A binder for the EIIA domain of the glucose-specific PTS EIIBCA component of Corynebacterium glutamicum faced a mixed chemical problem. The site set hydrophobic strands and loops beside histidines and charged side chains, and covering such a surface displaces water from polar groups as well as greasy ones. All structures and outcomes below were computed with a structural model, so they are plausible but have not been verified by measurement.

The target sequence was: DPIFAAGKLGPGIAIEPTGNTVVAPADATVILVQKSGHAVALRLESGVELLIHIGLDTVQLGGEGFKVHVERKQQVKAGDPLITFDPEFIRSKNLPLITPVVVSN

The starting design, a helical minibinder of 79 residues, was: SEIGFFIRFGKNALRIANEQDSPFALYALEAIFDFMSWFIEEEVIKGEEEYDENDKKELYRTKRKVRKKYRRYRRKYGQ

Folding the sequences together gives this model.
Amino acid sequence: DPIFAAGKLGPGIAIEPTGNTVVAPADATVILVQKSGHAVALRLESGVELLIHIGLDTVQLGGEGFKVHVERKQQVKAGDPLITFDPEFIRSKNLPLITPVVVSN
Amino acid sequence: SEIGFFIRFGKNALRIANEQDSPFALYALEAIFDFMSWFIEEEVIKGEEEYDENDKKELYRTKRKVRKKYRRYRRKYGQ
Repeated sequence: DPIFAAGKLGPGIAIEPTGNTVVAPADATVILVQKSGHAVALRLESGVELLIHIGLDTVQLGGEGFKVHVERKQQVKAGDPLITFDPEFIRSKNLPLITPVVVSN
Repeated sequence: SEIGFFIRFGKNALRIANEQDSPFALYALEAIFDFMSWFIEEEVIKGEEEYDENDKKELYRTKRKVRKKYRRYRRKYGQ
């Protein structure tokens, strides 16, 4: 599971995933999920706001290779699945899986 | 409001890009530009929520700045 404690991230980090599921790093509210399922924005219980964007240019996949488990305004707990993605499929399209996690505040 | 989140995300991406010259800045700009573009199209233009006009103007202005910075970084750090 690739994404953890956002409170130690500074302005953010980029993570090369080792698994296939983005989970909530802490108890949070889902602010928005990209329609194509490749990105999600969270407000953590701490007040930290995160944007998690799986891979680069993955919007062009139109949702293929992504399965979304949450919806806007949903309350989630640490470890709850947010988005499952298919790393083999995405790599087969020659897209990087490097995943920026950006802090807005 | 949600429009405020995206204005803040955009301004933070600009700050990251101004403070560091790194591939992370490119990744942040791409992520935020992508999400801002989606938010404008699907929530501001097509959506039923009516946002404050001054907030919309600020969002559009910020997106334009993010786009310009992203294009510059894409040329420098892009594949």

Each candidate was compared with the baseline, the best design up to that point. All substitutions were in the binder.

The first candidate combined p.Arg8Asn, p.Tyr27Met and p.Asp34Leu. On helix 1, Arg8 had formed a salt bridge with target Glu49. On helix 2, Tyr27 had rested against target Ala14, Leu56, Ile98 and Pro100, while Asp34 had hydrogen-bonded to target Gln34, His38 and His53. Predicted affinity fell steeply, and the binder could not be placed reliably on the target. Losing several anchors at once probably explained this, but no single substitution could be blamed.

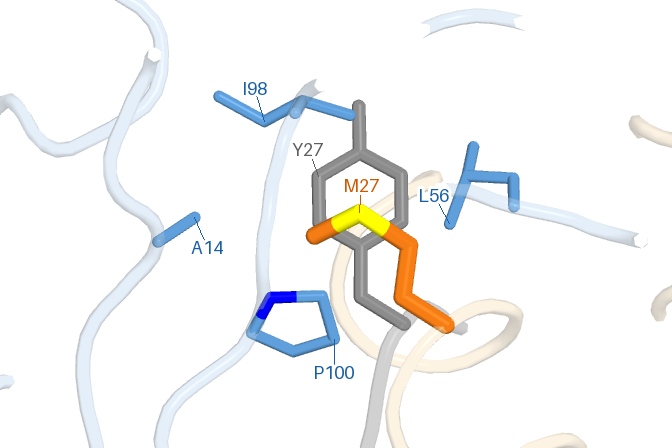
The p.Tyr27Met substitution, with the old side chain in gray, the new in orange, and target Ala14, Leu56, Ile98 and Pro100 in blue. Each close-up shows one of several predicted models, with close polar atoms joined by dashes; some don't hold up in repeat predictions, and the text doesn't count them.

In p.Arg8Leu, the only change was to the arginine that paired with target Glu49 and lay near the like charge of target Arg43. The candidate ranked worse. Leucine only grazed target Ser104, suggesting that the salt bridge was worth more than any relief from repulsion.

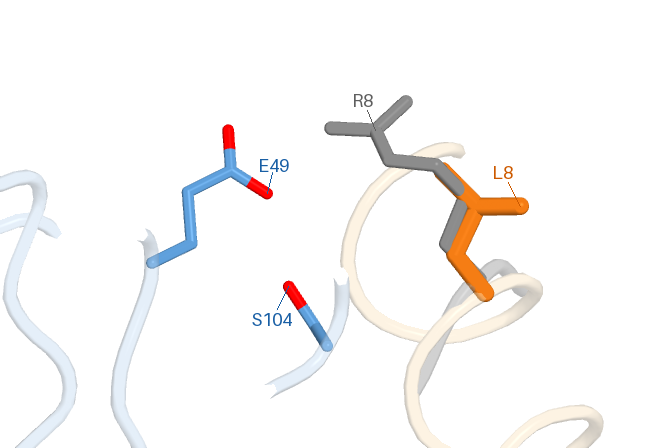
Binder p.Arg8Leu beside target Glu49 and Ser104.

The substitution p.Leu26Tyr altered a helix 2 residue with no consistent target contact. It came out ahead in the prediction and entered the baseline. Tyrosine just reached target Leu56, and binder Ile32 gained contact with target Val102. So light a touch did not clearly explain the gain, although the helix may have settled differently.

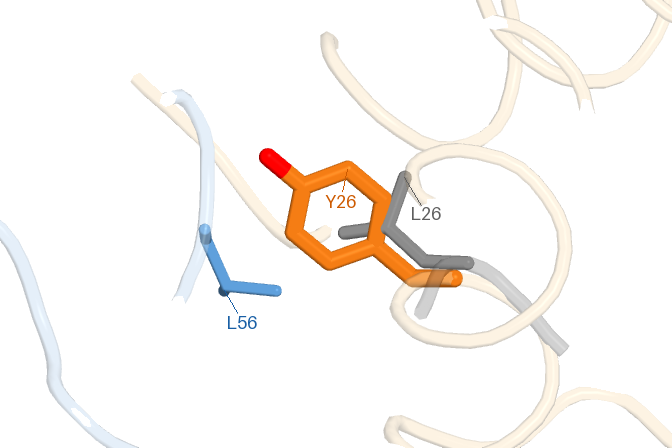
Binder p.Leu26Tyr with target Leu56.

Next, p.Asp34Lys reversed the charge of the residue that hydrogen-bonded to target Gln34, His38 and His53. This candidate was expected to be a much weaker binder. Lysine formed a salt bridge with target Asp57 but gave up those hydrogen bonds. A short carboxylate can accept bonds from several donors, which a long amine-tipped chain cannot, and the new ion pair apparently failed to compensate.

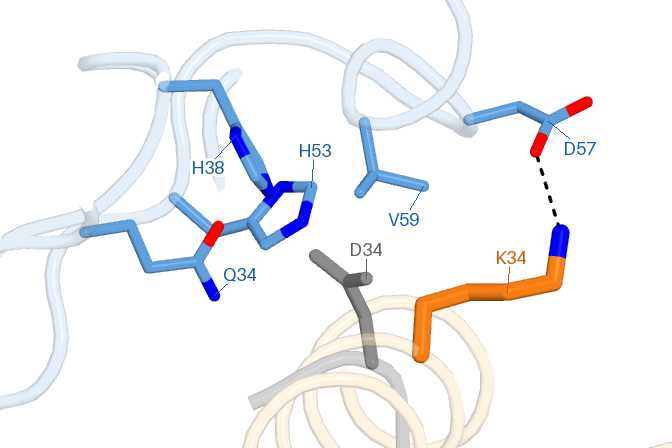
Binder p.Asp34Lys among target Gln34, His38, His53, Asp57 and Val59.

With p.Arg8Asp, an acid replaced the binder's salt-bridge partner for target Glu49, close to target Arg43. Predicted affinity fell. Aspartate merely brushed target Ser104 and made no bridge to target Arg43. Since leucine had also ranked worse here, the simplest inference was that both replacements suffered from losing the ion pair.

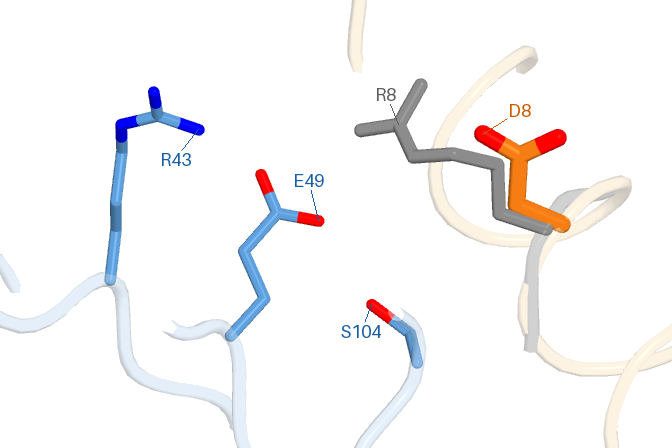
Binder p.Arg8Asp near target Arg43, Glu49 and Ser104.

On helix 1, p.Asn12Gln lengthened a side chain that hydrogen-bonded to the backbone of target Val103 and touched target Ser104. The candidate ranked better and became the baseline. Glutamine preserved both interactions and added packing against target Pro11 and Val103. Its extra methylene probably covered more surface while leaving the amide free to bond.

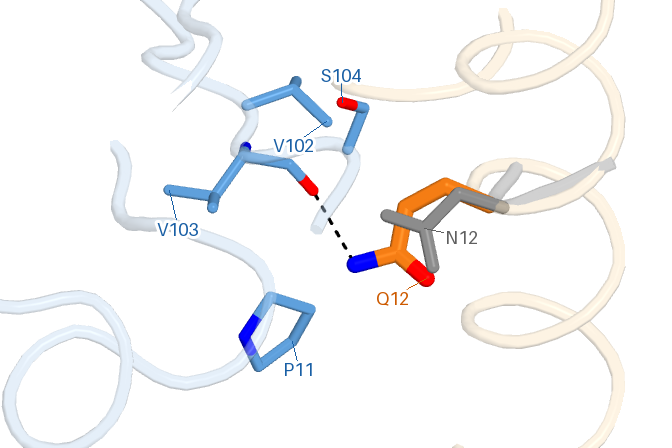
Binder p.Asn12Gln with target Pro11, Val102, Val103 and Ser104.

Another candidate joined p.Phe9Ile, p.Gln12Met and p.Ala28Met. Binder Phe9 had lain across target Glu49 to Leu51 and Val102 to Ser104, Gln12 had held the backbone hydrogen bond, and Ala28 had scarcely reached target Pro100 and Val102. The combination came out behind in the prediction. Isoleucine covered less of the target, Met12 retained only target Pro11, and Met28 met target Pro11 and Val102, while binder Ala31 and Ile32 lost packing. Crowding by Met28 was one possible cause, though the substitutions were not separated.

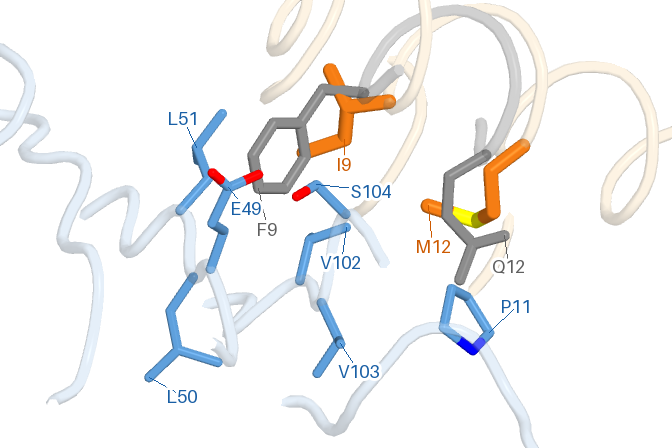
Binder p.Phe9Ile and p.Gln12Met with target Pro11, Glu49 to Leu51, and Val102 to Ser104.

The pair p.Glu30Met and p.Ala31His changed the middle of helix 2. Glu30 had touched target Leu56 and bonded to the backbone of target Asp57, despite their like charges, and Ala31 had sat against target His53 and Pro100. Predicted affinity fell sharply. Met30 kept the Leu56 contact, and His31 hydrogen-bonded to target His53 and the backbone of target Gly55. However, binder Asp34 lost its bonds to both target histidines, suggesting that the bulky ring had disrupted a more valuable network.

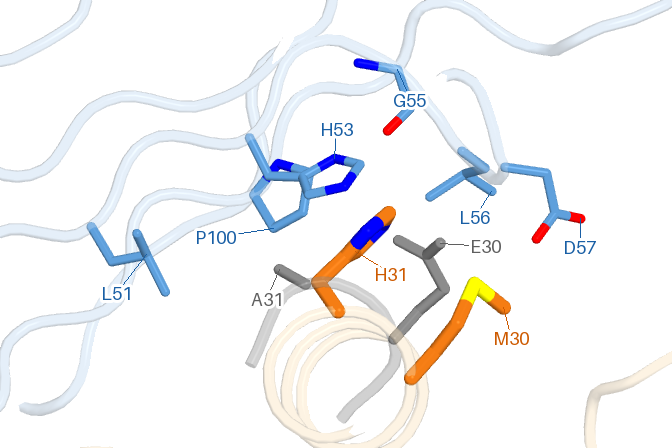
Binder p.Ala31His and p.Glu30Met around target His53, Gly55, Leu56, Asp57 and Pro100.

Taken alone, p.Glu30Ser shortened and neutralized that same glutamate beside target Leu56 and Asp57. The ranking was essentially unchanged, and the baseline kept glutamate. Serine made only glancing contact with those residues, while binder Tyr26 settled against target Leu56. The lost hydrogen bond may have been offset by that packing or by reduced repulsion.

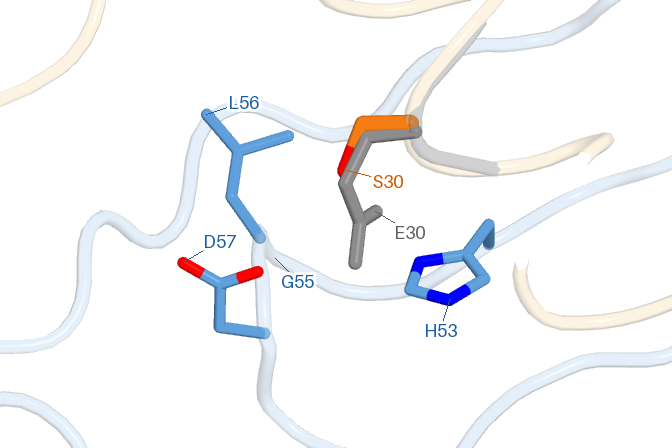
Binder p.Glu30Ser beside target His53, Gly55, Leu56 and Asp57.

The following candidate carried p.Phe9Ile, p.Ile32Val and p.Arg74Lys. Phe9 had spanned the target strands bearing Leu51 and Val102, Ile32 had touched target Val102, and Arg74 on helix 3 had paired with target Asp57. Predicted affinity rose, and all three were carried forward. Ile9 contacted target Leu51, Val102 and Ser104, Val32 still reached target Val102, and Lys74 had no lasting contact. Binder Phe5 also gained target Ser104. Smaller hydrophobic residues may have let the helices sit more comfortably, but the credit belonged to the set.

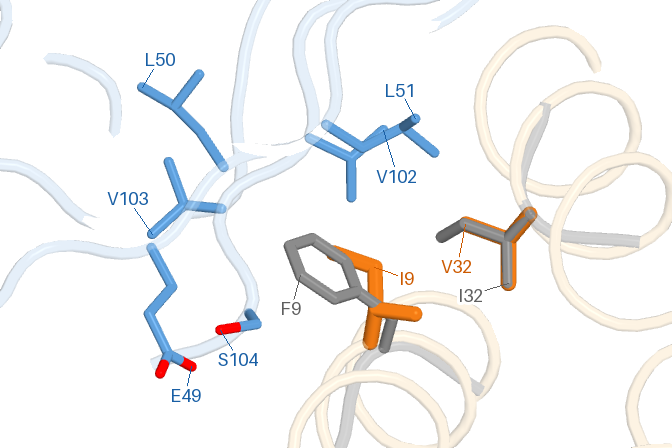
Binder p.Phe9Ile and p.Ile32Val with target Glu49 to Leu51 and Val102 to Ser104.

Then p.Phe6Val was paired with p.Gln12Met. Phe6 had leaned on target Leu32, while Gln12 had touched target Pro11 and bonded to the backbone of target Val103. The candidate ranked slightly better, and both substitutions joined the baseline. Valine hardly reached Leu32, methionine kept Pro11 without the hydrogen bond, and binder Trp38 gained target Val33. These contacts did not clearly explain the small gain. With Ile9 and Met12 now both accepted, Met28 became the likeliest culprit in their earlier combination, although the backgrounds differed.

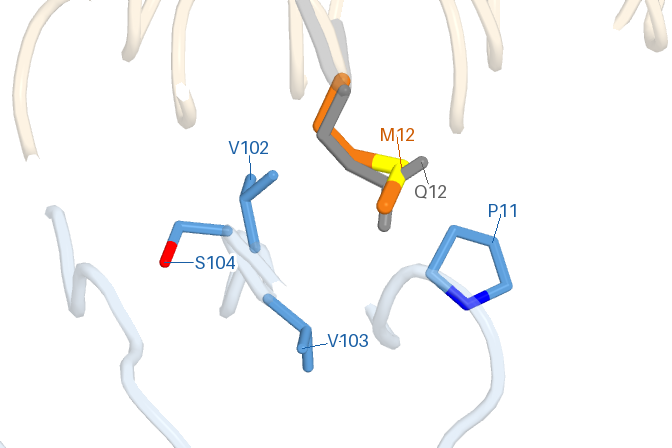
Binder p.Gln12Met near target Pro11, Val102, Val103 and Ser104.

On helix 2, p.Phe39Val replaced another ring that rested on target Leu32. The result was expected to be a weaker binder. Valine made only marginal contact, binder Trp38 also lost Leu32, and binder Phe35 lost target Ala39. The large ring probably supported its aromatic neighbors as well as covering the leucine itself.

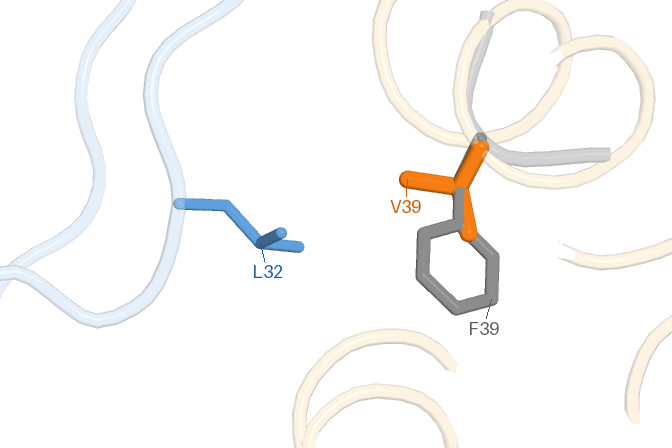
Binder p.Phe39Val with target Leu32.

A further candidate brought together p.Phe24Met, p.Tyr27Phe and p.Glu30Ile. Phe24 had covered target Gly12 to Ala14, Tyr27 had contacted target Ala14, Leu56, Ile98 and Pro100, and Glu30 had engaged target Leu56 and Asp57. It came out behind in the prediction. Met24 reached the same residues as before, but Phe27 lost Ala14, and Ile30 kept Leu56 without the backbone bond. Because serine had been tolerated at position 30, loss of the Phe24 ring or Tyr27 hydroxyl seemed plausible causes, though isoleucine could not be cleared.

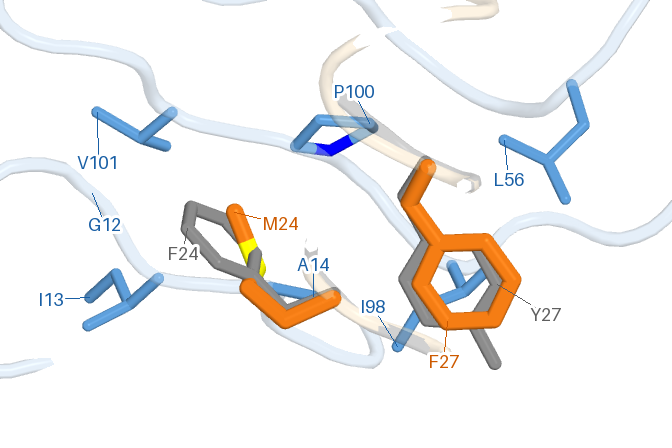
Binder p.Phe24Met and p.Tyr27Phe with target Gly12 to Ala14, Leu56, Ile98 and Pro100.

The substitutions p.Phe5Thr and p.Trp38Glu made two aromatic positions polar. Phe5 had covered a target patch including Ile31, Ala41 and Leu51, and Trp38 had lain along target Leu32 to Lys35. Predicted affinity held about level, so the baseline stood. Thr5 hydrogen-bonded to target Arg43 and Glu49, and Glu38 to target Gln34 and the backbone of target Lys35. These polar interactions apparently made up for the reduced packing.

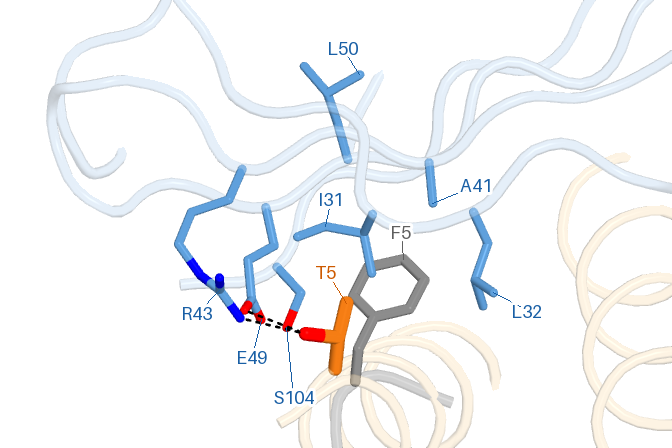
Binder p.Phe5Thr among target Ile31, Ala41, Arg43, Glu49 and Ser104.

The best design carried p.Phe6Val, p.Phe9Ile, p.Asn12Met, p.Leu26Tyr, p.Ile32Val and p.Arg74Lys. It ranked far better than the start, and its interface was predicted with confidence.

Its sequence was: SEIGFVIRIGKMALRIANEQDSPFAYYALEAVFDFMSWFIEEEVIKGEEEYDENDKKELYRTKRKVRKKYRRYKRKYGQ

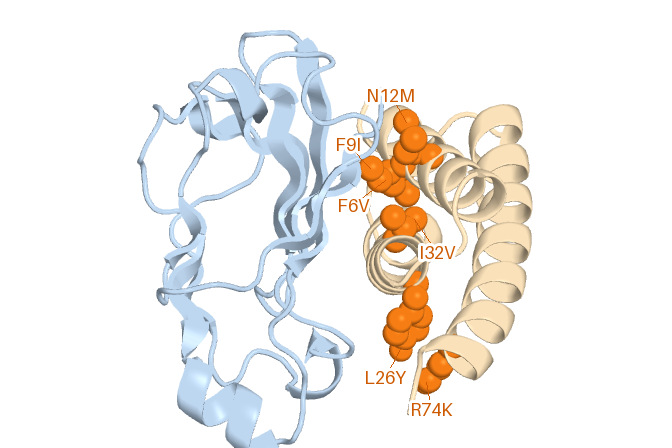
The final complex, with the target in pale blue, the binder in pale orange, and side chains that differ from the start as orange spheres.

Overall, the predictions favored a hydrophobic binder face with two polar anchors: Asp34, hydrogen-bonding to target Gln34, His38 and His53, and Arg8, pairing with target Glu49. They favored keeping binder Phe24 and Tyr27 near target Ala14, and binder Phe35 and Phe39 around target Leu32, although of these only Phe39 was varied alone. Moderate aliphatic residues at binder positions 9 and 32 suited the surface around target Val102, glutamine or methionine at 12 reached target Pro11, and tyrosine was preferred to leucine at 26. Binder position 30 tolerated serine, and positions 5 and 38 together accepted polar residues that found hydrogen-bond partners. The predictions argued against removing either anchor or shrinking Phe39 and, less directly, against adding bulk at binder Ala28 or Ala31, where new contacts came with the loss of existing ones.